User: The target is the archaeal ribonuclease VapC.

Target sequence: MAELLDTSVVIELFKGNQKVLVQLSEDAEYALPSIVLFELLCGNLKPRQRLALEKMPVLDFDRTSAEIAGEIFRDLMSKGLRPPTKDLLIASTAIAHNATLYTCDADFERFKEYGLRVKVLER

Starting nanobody sequence: QLQLVESGGGLVQAGGSMRLSCAASGSISKYDFGWHRQAPGKQRELVAAILGDGTYYDDSVKGRFTISRDNTKNTVYLQMNSLKVEDTAVYYCARIFVLGISLGYWGQGTQVTVSS

Backbone model:
């Protein structure tokens, strides 16, 4: 089972942020949600960064992810709590794959009640 | 925890060659590795990496340096040819981790000094 990295973590690691780095287990296997890969590929990547991303395993936003995302969306909208679309898709991918999401964004904690396991890293 | 020990440095004349070794305490076959260097007063820089089946070289050493590995000896090498005075630095070997980040607790390294 892989641990998932959110975009915020990847960006801090690309910046050389040692505080974020030391919070990751050296022997764990990490992957990217496909939505996070999309966000990163939208940016200007140095050749070394692009090569590093190409080697990362990716967990897809699949049918199960979509079903979970739809259910969470309807529940949140019924409460007037529209979530950012990207966060919902990322959280739902993690839930569907039974993976822990590592992020620097505490806003992801709102998805814990839907089964998200999340570790909020200090930057 | 994989321990890495650098060796093979020393004094060499410009235009000369030298091979650095990075001996690991255990199997290296599933890991990626890089050689970094730090010249006096400068920041540490990655000069070569072996990433699965691929390699990376900084422009300043491309064509002159070759990184390789011997999984049976648990050793990573840096062959340095056509050495220049500006190659003078302490060289460090490190495991490359997630997203190409070096897991280097930058310790002793091995000194390479190129004299003109």
């Amino acid at each position: 089972m892989a641990e998932l990295l959110d975009t915020s973590v990847v960006i801090e690691l690309f910046k050389g942020n040692q505080k974020v780095l030391v919070q990751l287990s050296e022997d764990a296997e990490y992957a990217l949600p496909s939505i996070v890969l999309f966000e990163l590929l939208c940016g200007n990547l140095k050749p070394r960064q692009r090569l590093a991303l190409e080697k990362m395993p990716v967990l897809d936003f699949d049918r199960t992810s979509a079903e979970i995302a739809g259910e969470i969306f309807r529940d949140l909208m019924s409460k007037g709590l529209r979530p950012p679309t990207k966060d919902l898709l990322i959280a739902s991918t993690a839930i569907a794959h039974n993976a822990t999401l590592y992020t620097c964004d505490a806003d992801f904690e709102r998805f814990k009640e839907y089964g998200l396991r999340v570790k909020v890293l200090e930057r | 925890q994989l321990q890495l020990v650098e060796s093979g440095g020393g004094l060499v004349q410009a235009g000369g060659s030298m091979r650095l070794s990075c001996a690991a305490s255990g199997s290296i076959s599933k890991y990626d590795f890089g050689w970094h260097r730090q010249a006096p007063g400068k920041q540490r820089e990655l000069v070569a990496a072996i990433l699965g089946d691929g390699t990376y070289y900084d422009d300043s050493v491309k064509g002159r340096f070759t990184i390789s590995r011997d999984n049976t000896k648990n050793t990573v090498y840096l062959q340095m040819n056509s050495l220049k005075v500006e190659d003078t630095a302490v060289y460090y070997c490190a495991r490359i981790f997630v997203l190409g980040i070096s897991l280097g607790y930058w310790g002793q390294g091995t000194q390479v000094t190129v004299s003109s």

Model: All structures and binding changes here are computed predictions, not measurements.

User: With each chain numbered sequentially, the first trial makes Phe97→Tyr and Leu99→Lys in the nanobody's CDR3. Phe97 touches target Leu21, Leu24, Glu26 and Tyr30, and Leu99 touches target Val10, Leu13, Phe14 and Met56. What happens?

Model: The pair comes out behind in the prediction, so the starting design remains the baseline. The variant cannot be placed reliably on the target. Burying a charged lysine among hydrophobic residues is a likely cost, though the two mutations are not separated.

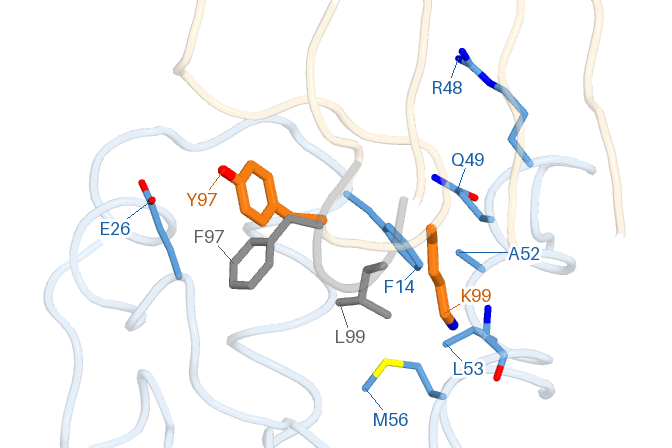
Leu99→Lys and Phe97→Tyr overlaid on the earlier pose near target Phe14, Glu26 and Met56, with old side chains gray, new ones orange and target residues blue. Only one of the repeated predictions is pictured each time, with dashes for its possible hydrogen bonds; only those that persist from model to model count as bonds in the text.

User: What about Gly54→Thr in CDR2, where glycine has no stable target contact, together with Phe97→Leu?

Model: This combination is predicted to boost binding and becomes the baseline. Thr54 hydrogen-bonds to target Lys55, while Leu97 keeps target Leu24, Glu26 and Tyr30 but gives up Leu21. Binder Leu99 also loses target Leu13. The gain could come from the new hydrogen bond, leucine's fit, or both.

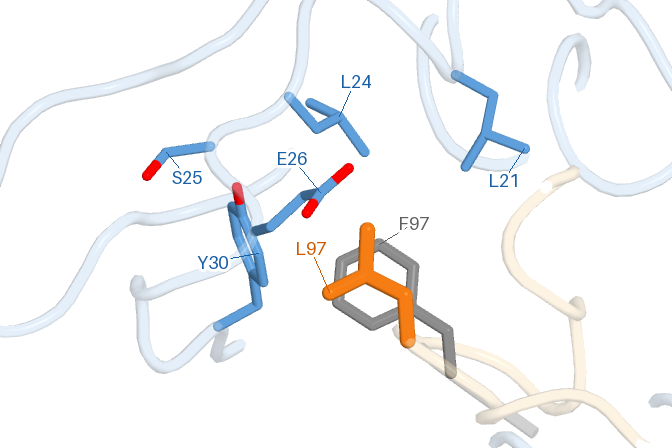
Phe97→Leu beside target Leu21, Leu24, Glu26 and Tyr30.

User: Ile101 in CDR3 rests against target Leu13 and Leu21. How does Ile101→Trp fare?

Model: It falls far behind in the prediction and is dropped. No reliable binding arrangement emerges. With the loop as it currently sits, the large indole ring may not fit the space that isoleucine fills.

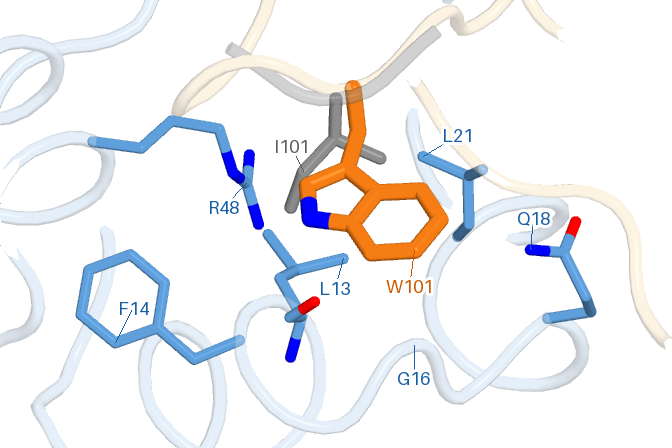
Ile101→Trp near target Leu13, Phe14 and Leu21.

User: Tyr105 in CDR3 lies against target Glu26 and hydrogen-bonds to it. What does Tyr105→Arg do?

Model: It is predicted to be tolerated, without a clear gain, so tyrosine stays. Arginine forms a salt bridge with target Glu26, apparently trading one useful interaction for another of similar value.

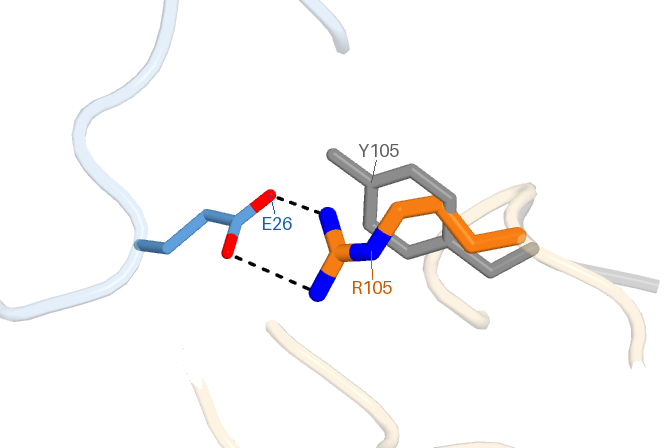
Tyr105→Arg beside target Glu26.

User: Gly100 in CDR3 only grazes target Ala52. What follows from Gly100→Ile?

Model: The mutation is predicted to be advantageous and joins the baseline. Ile100 sits against Leu51 and Ala52 on a target helix, and neighboring binder Leu99 picks up target Leu13 and Ala52. The added side chain probably covers hydrophobic surface that glycine leaves open, and may also steady the loop.

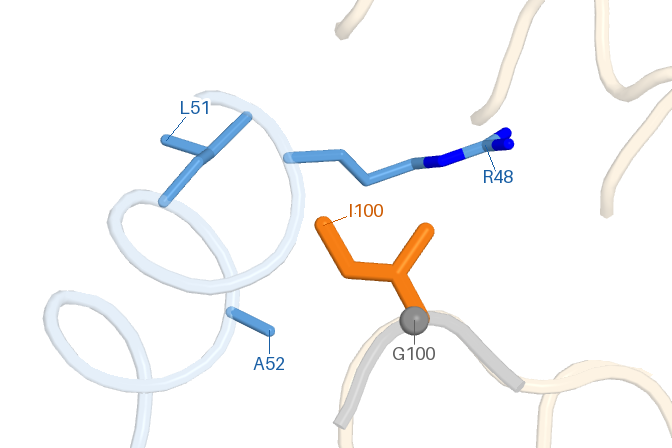
Gly100→Ile near target Arg48, Leu51 and Ala52.

User: Tyr31 in CDR1 brushes target Asp27, and Arg95 in CDR3 hydrogen-bonds to the backbone of target Glu26. How do Tyr31→Lys and Arg95→Lys do together?

Model: They are predicted to diminish binding sharply, and neither is kept. Lys31 finds no consistent partner, while Lys95 retains the backbone hydrogen bond. These small contact changes do not explain so large a loss.

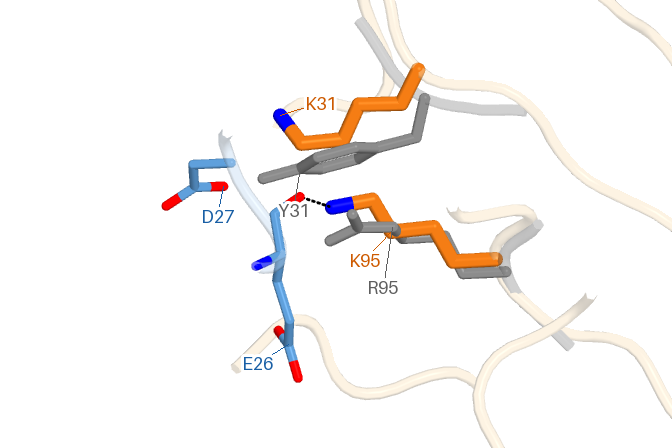
Tyr31→Lys and Arg95→Lys near target Glu26 and Asp27.

User: The next trial combines Arg95→Tyr, Ile100→Ala, Ile101→Trp and Leu103→Gly in CDR3. Beforehand, Arg95 bonds to the backbone of target Glu26, Ile100 touches target Leu51 and Ala52, Ile101 touches target Leu13 and Leu21, and Leu103 touches target Glu26. What is the result?

Model: The set comes out ahead in the prediction, and all four enter the baseline. The binder shifts, and its positions 100 and 101 roughly trade places. Ala100 now meets target Leu13 and Leu21, while Trp101 lies against target Arg48 and Leu51 and hydrogen-bonds to the Arg48 backbone. Tyr95 touches and hydrogen-bonds to target Glu26, and the Gly103 backbone bonds to target Gln18.

Elsewhere, binder Tyr31 gains contact with target Glu26 and a hydrogen bond to Asp27, and binder Leu97 exchanges target Glu26 for Leu21. Binder Tyr56 and Val98 lose target Leu51 and Tyr30, respectively. No single mutation can take the credit. Since Ile101→Trp alone is predicted to be damaging on an earlier baseline, its neighbors probably determine whether the ring finds room.

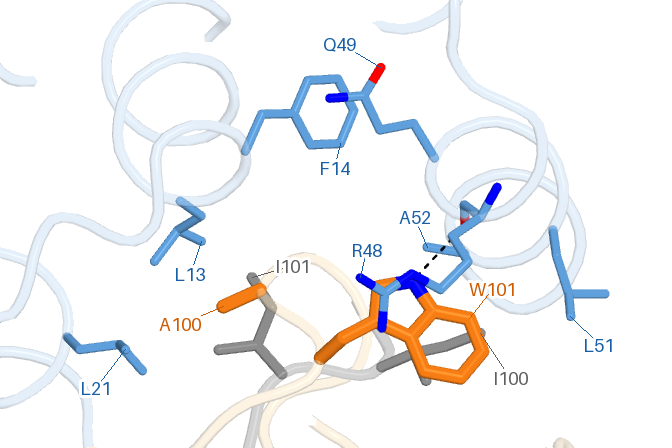
Ile100→Ala and Ile101→Trp among target Leu13, Leu21, Arg48 and Leu51.

User: With Ala100 against target Leu13 and Leu21, nearby binder Ser102 skims target Gln18 and Leu21. What about Ala100→Asp with Ser102→Ile?

Model: That is predicted to be severely damaging, so the baseline stands. The variant's placement is uncertain. A carboxylate pressed against leucines would lose water without gaining a partner, although the bulkier residue at 102 may also contribute.

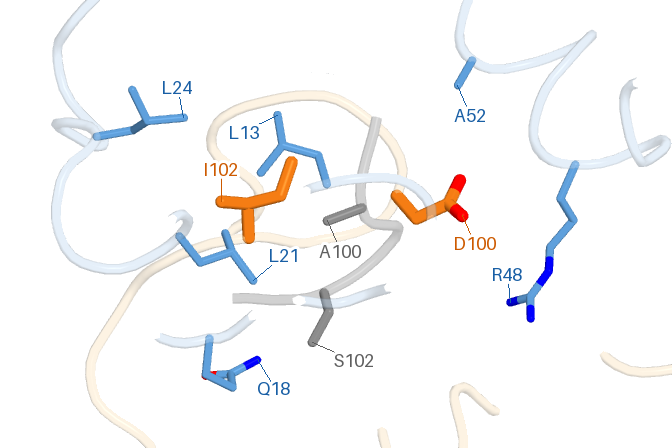
Ala100→Asp and Ser102→Ile overlaid on the earlier pose near target Leu13, Gln18 and Leu21.

User: Binder Trp101 contacts target Arg48 and Leu51 and bonds to the Arg48 backbone. How does Trp101→Val compare?

Model: Predicted binding diminishes greatly, and tryptophan stays. There is no dependable pose to inspect, but valine's side chain cannot donate that hydrogen bond and probably covers too little of the helix.

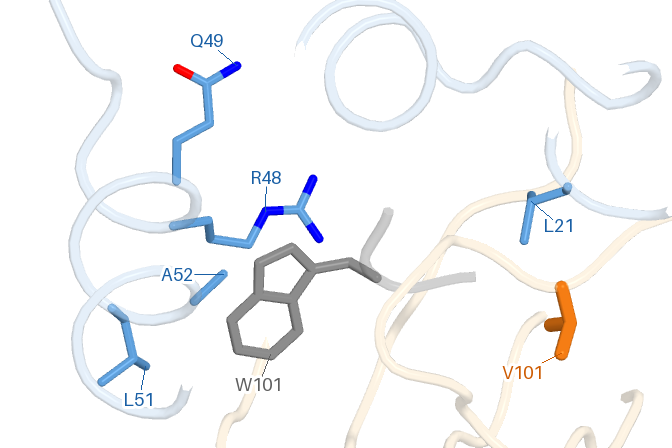
Trp101→Val overlaid on the earlier pose near target Arg48, Leu51 and Ala52.

User: Binder Tyr95 touches target Glu26 and hydrogen-bonds to it. What happens with Tyr95→His?

Model: The two come out about level in the prediction, and Tyr95 is retained. Histidine touches target Glu26 without the hydrogen bond, and binder Tyr105 loses its contact with target Val22 and its bond to that residue's backbone. Those interactions appear dispensable here.

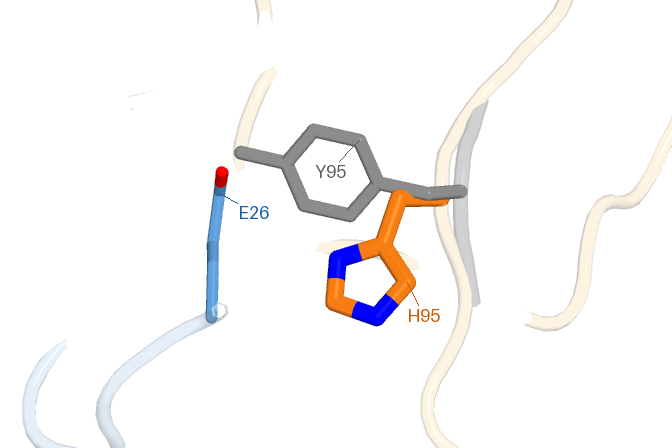
Tyr95→His beside target Glu26.

User: The binder's own Leu51, in CDR2, makes only glancing contact with target Lys55. And Leu51→Ile?

Model: Predicted binding is essentially unchanged, so leucine remains. Isoleucine makes fuller contact with target Lys55, but this exchange between similar hydrophobic side chains seems to add little.

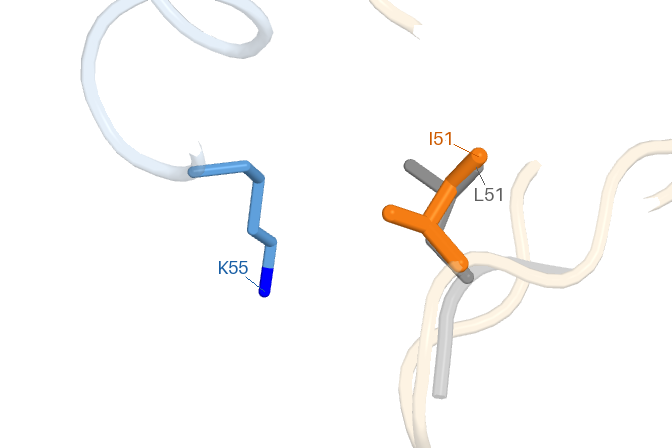
Binder Leu51→Ile beside target Lys55.

User: Gly104 in CDR3 lightly brushes target Gln18, Leu21 and Val22. What does Gly104→Ser bring?

Model: It is predicted to boost binding and is carried forward. The Ser104 backbone hydrogen-bonds to target Glu26. Binder Leu51, Val98 and Leu99 gain contacts with target Lys55, Met56 and Phe14, respectively. Meanwhile, binder Tyr31 loses target Glu26, and the hydrogen bonds from binder Tyr95 and Gly103 disappear. Serine is less flexible than glycine, so it may favor a loop shape that seats the hydrophobic residues better.

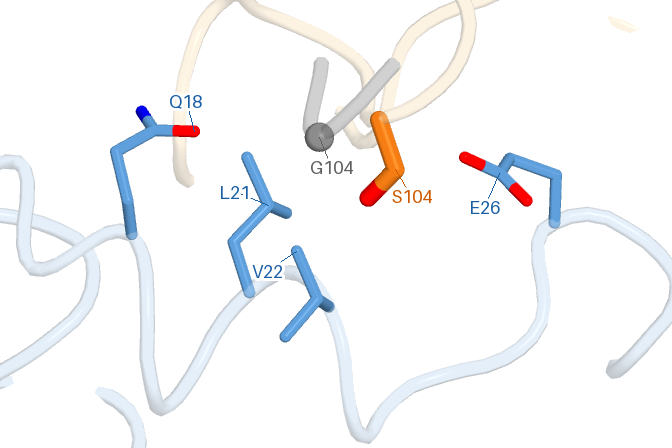
Gly104→Ser near target Gln18, Leu21, Val22 and Glu26.

User: Tyr56 in CDR2 touches target Arg48. Binder Trp101 bonds to that residue's backbone and covers target Arg48, Leu51 and Ala52. How do Tyr56→Trp and Trp101→Glu fare?

Model: The prediction puts them far behind, and both are discarded. No trustworthy pose results. Glutamate might seem a match for arginine, but it lacks the indole's broad surface and hydrogen-bond donor. That may explain the loss, though the larger ring at 56 could matter too.

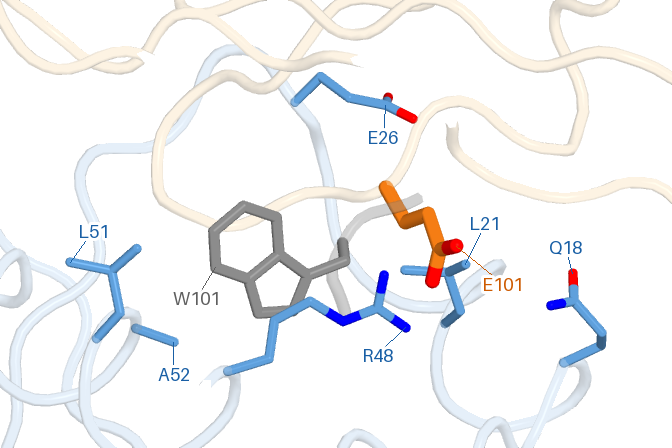
Trp101→Glu overlaid on the earlier pose near target Arg48, Leu51 and Ala52.

User: Starting from those same tryptophan contacts, what about Trp101→Tyr alone?

Model: This is also predicted to be highly damaging, leaving the baseline intact. The binding geometry is unresolved. An aromatic ring alone seems insufficient, which suggests that this arrangement depends on the indole's shape or the position of its NH group.

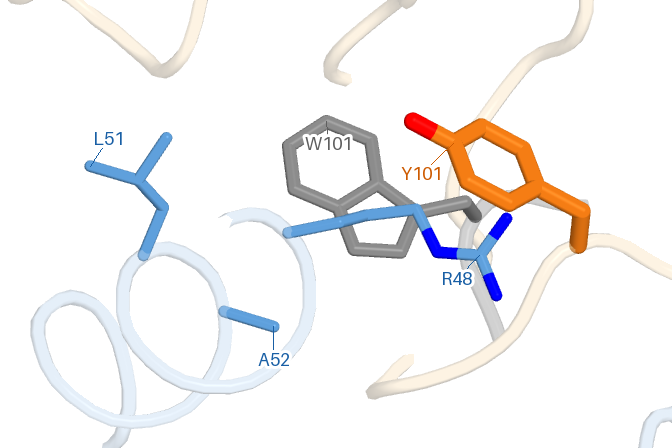
Trp101→Tyr beside target Arg48, Leu51 and Ala52.

User: Binder Ala100 still nestles against target Leu13 and Leu21. What is the effect of Ala100→Val?

Model: It is predicted to diminish binding steeply, so alanine stays. The variant has no well-defined placement. Valine's branching probably crowds this spot. The larger isoleucine suits position 100 in the earlier pose, but there it faces a different surface, target Leu51 and Ala52.

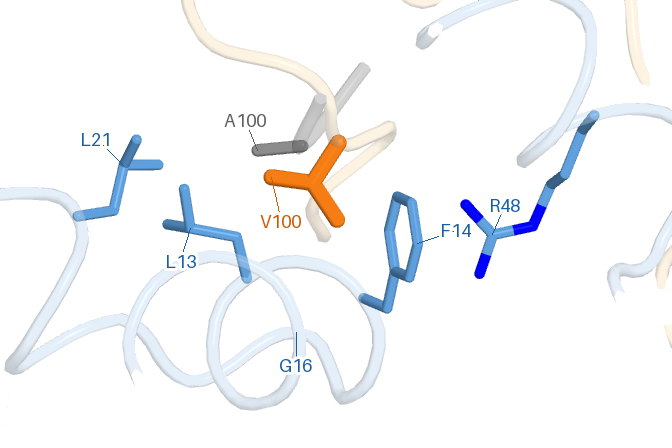
Ala100→Val near target Leu13, Phe14 and Leu21.

User: Binder Leu97 touches target Leu21, Leu24 and Tyr30, and the Ser104 backbone bonds to target Glu26. What do Leu97→His and Ser104→Asp do?

Model: Together they come out far behind in the prediction and are not adopted. His97 keeps only target Leu21. Asp104 contacts target Leu21 and Val22, loses the hydrogen bond, and brings its negative charge close to Glu26. Reduced hydrophobic contact and charge repulsion are both plausible causes.

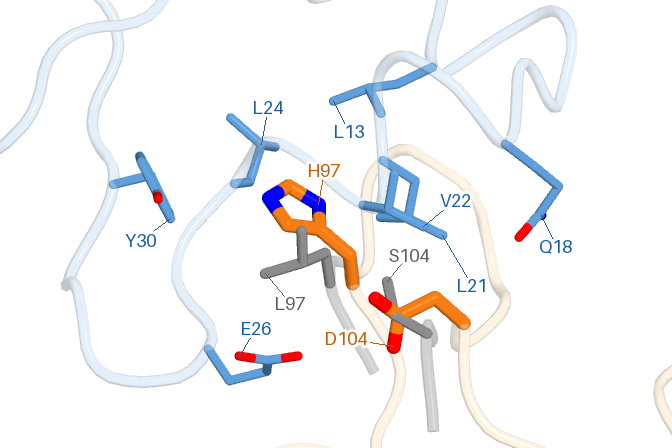
Leu97→His and Ser104→Asp among target Leu21, Val22, Leu24, Glu26 and Tyr30.

User: Binder Tyr95 now leans on target Glu26 without a hydrogen bond. How about Tyr95→Phe?

Model: The swap is predicted to be tolerated, with little change, and the baseline keeps tyrosine. Phenylalanine makes the same contact, suggesting that the hydroxyl contributes little.

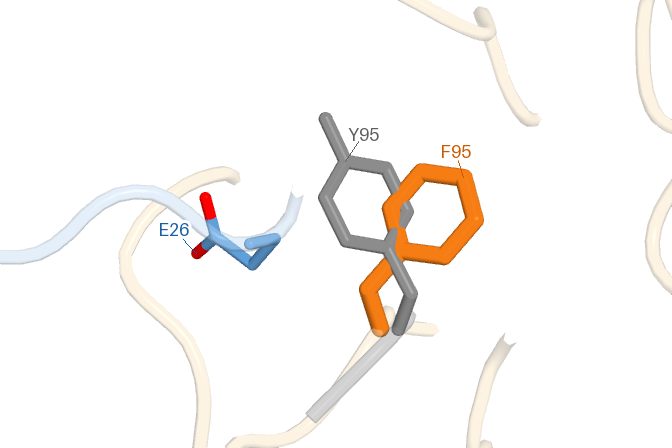
Tyr95→Phe beside target Glu26.

User: From that same contact, what happens when Tyr95→Arg restores the starting residue?

Model: It is about even in the prediction, so tyrosine again stays. Arginine touches target Glu26 and bonds to its backbone. However, binder Tyr31 loses its hydrogen bond to target Asp27, and framework Leu46 loses contact with target Arg48. The gains and losses may cancel.

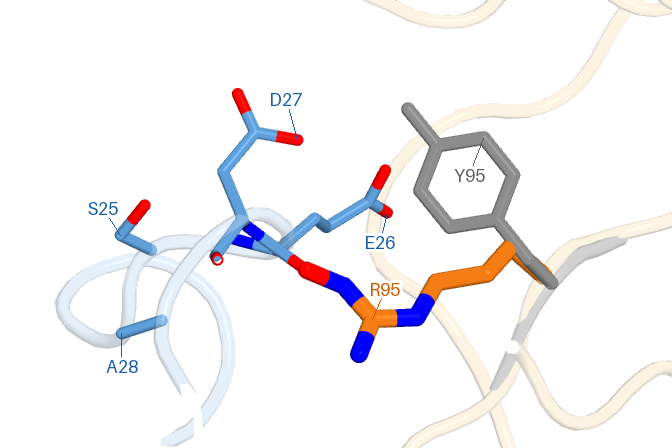
Tyr95→Arg near target Ser25, Glu26 and Asp27.

User: Which design is best overall?

Model: The baseline established by Gly104→Ser, which comes out far ahead of the start in the prediction and has a confidently modelled interface. Relative to the start, it carries Gly54→Thr, Arg95→Tyr, Phe97→Leu, Gly100→Ala, Ile101→Trp, Leu103→Gly and Gly104→Ser.

Final sequence: QLQLVESGGGLVQAGGSMRLSCAASGSISKYDFGWHRQAPGKQRELVAAILGDTTYYDDSVKGRFTISRDNTKNTVYLQMNSLKVEDTAVYYCAYILVLAWSGSYWGQGTQVTVSS

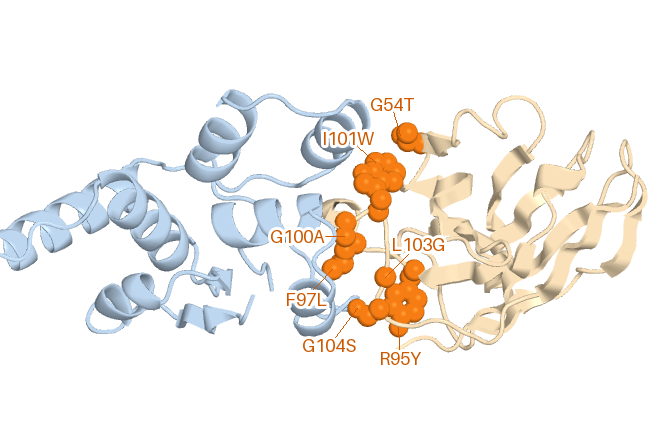
The final complex, with the target pale blue, the binder pale orange and side chains that differ from the start as orange spheres.

User: What does this target want from a binder?

Model: The predictions favor a hydrophobic CDR3 stretch fitted against the target's helices and adjoining loops. Leu97 meets target Leu21, Leu24 and Tyr30, Val98 meets target Ala52 and Met56, and Leu99 reaches target Val10, Leu13, Phe14, Ala52 and Met56. In the final pose, they favor a small alanine at 100 against target Leu13 and Leu21, paired with tryptophan at 101 against target Arg48, Leu51 and Ala52.

Around that core, the favored design has hydrogen bonds from Tyr31 to target Asp27, from Thr54 to target Lys55, and from the Ser104 backbone to target Glu26. Binder position 95 is permissive, accepting tyrosine, histidine, phenylalanine or arginine, while 51 tolerates isoleucine and 105 arginine in the baselines where they are tried.

The predictions argue against enlarging Ala100 or replacing Trp101 once this pose is established. With less certainty, because those mutations come in pairs, they also disfavor charges in the hydrophobic core, a polar residue at 97, lysines at both 31 and 95, and an acidic side chain close to target Glu26.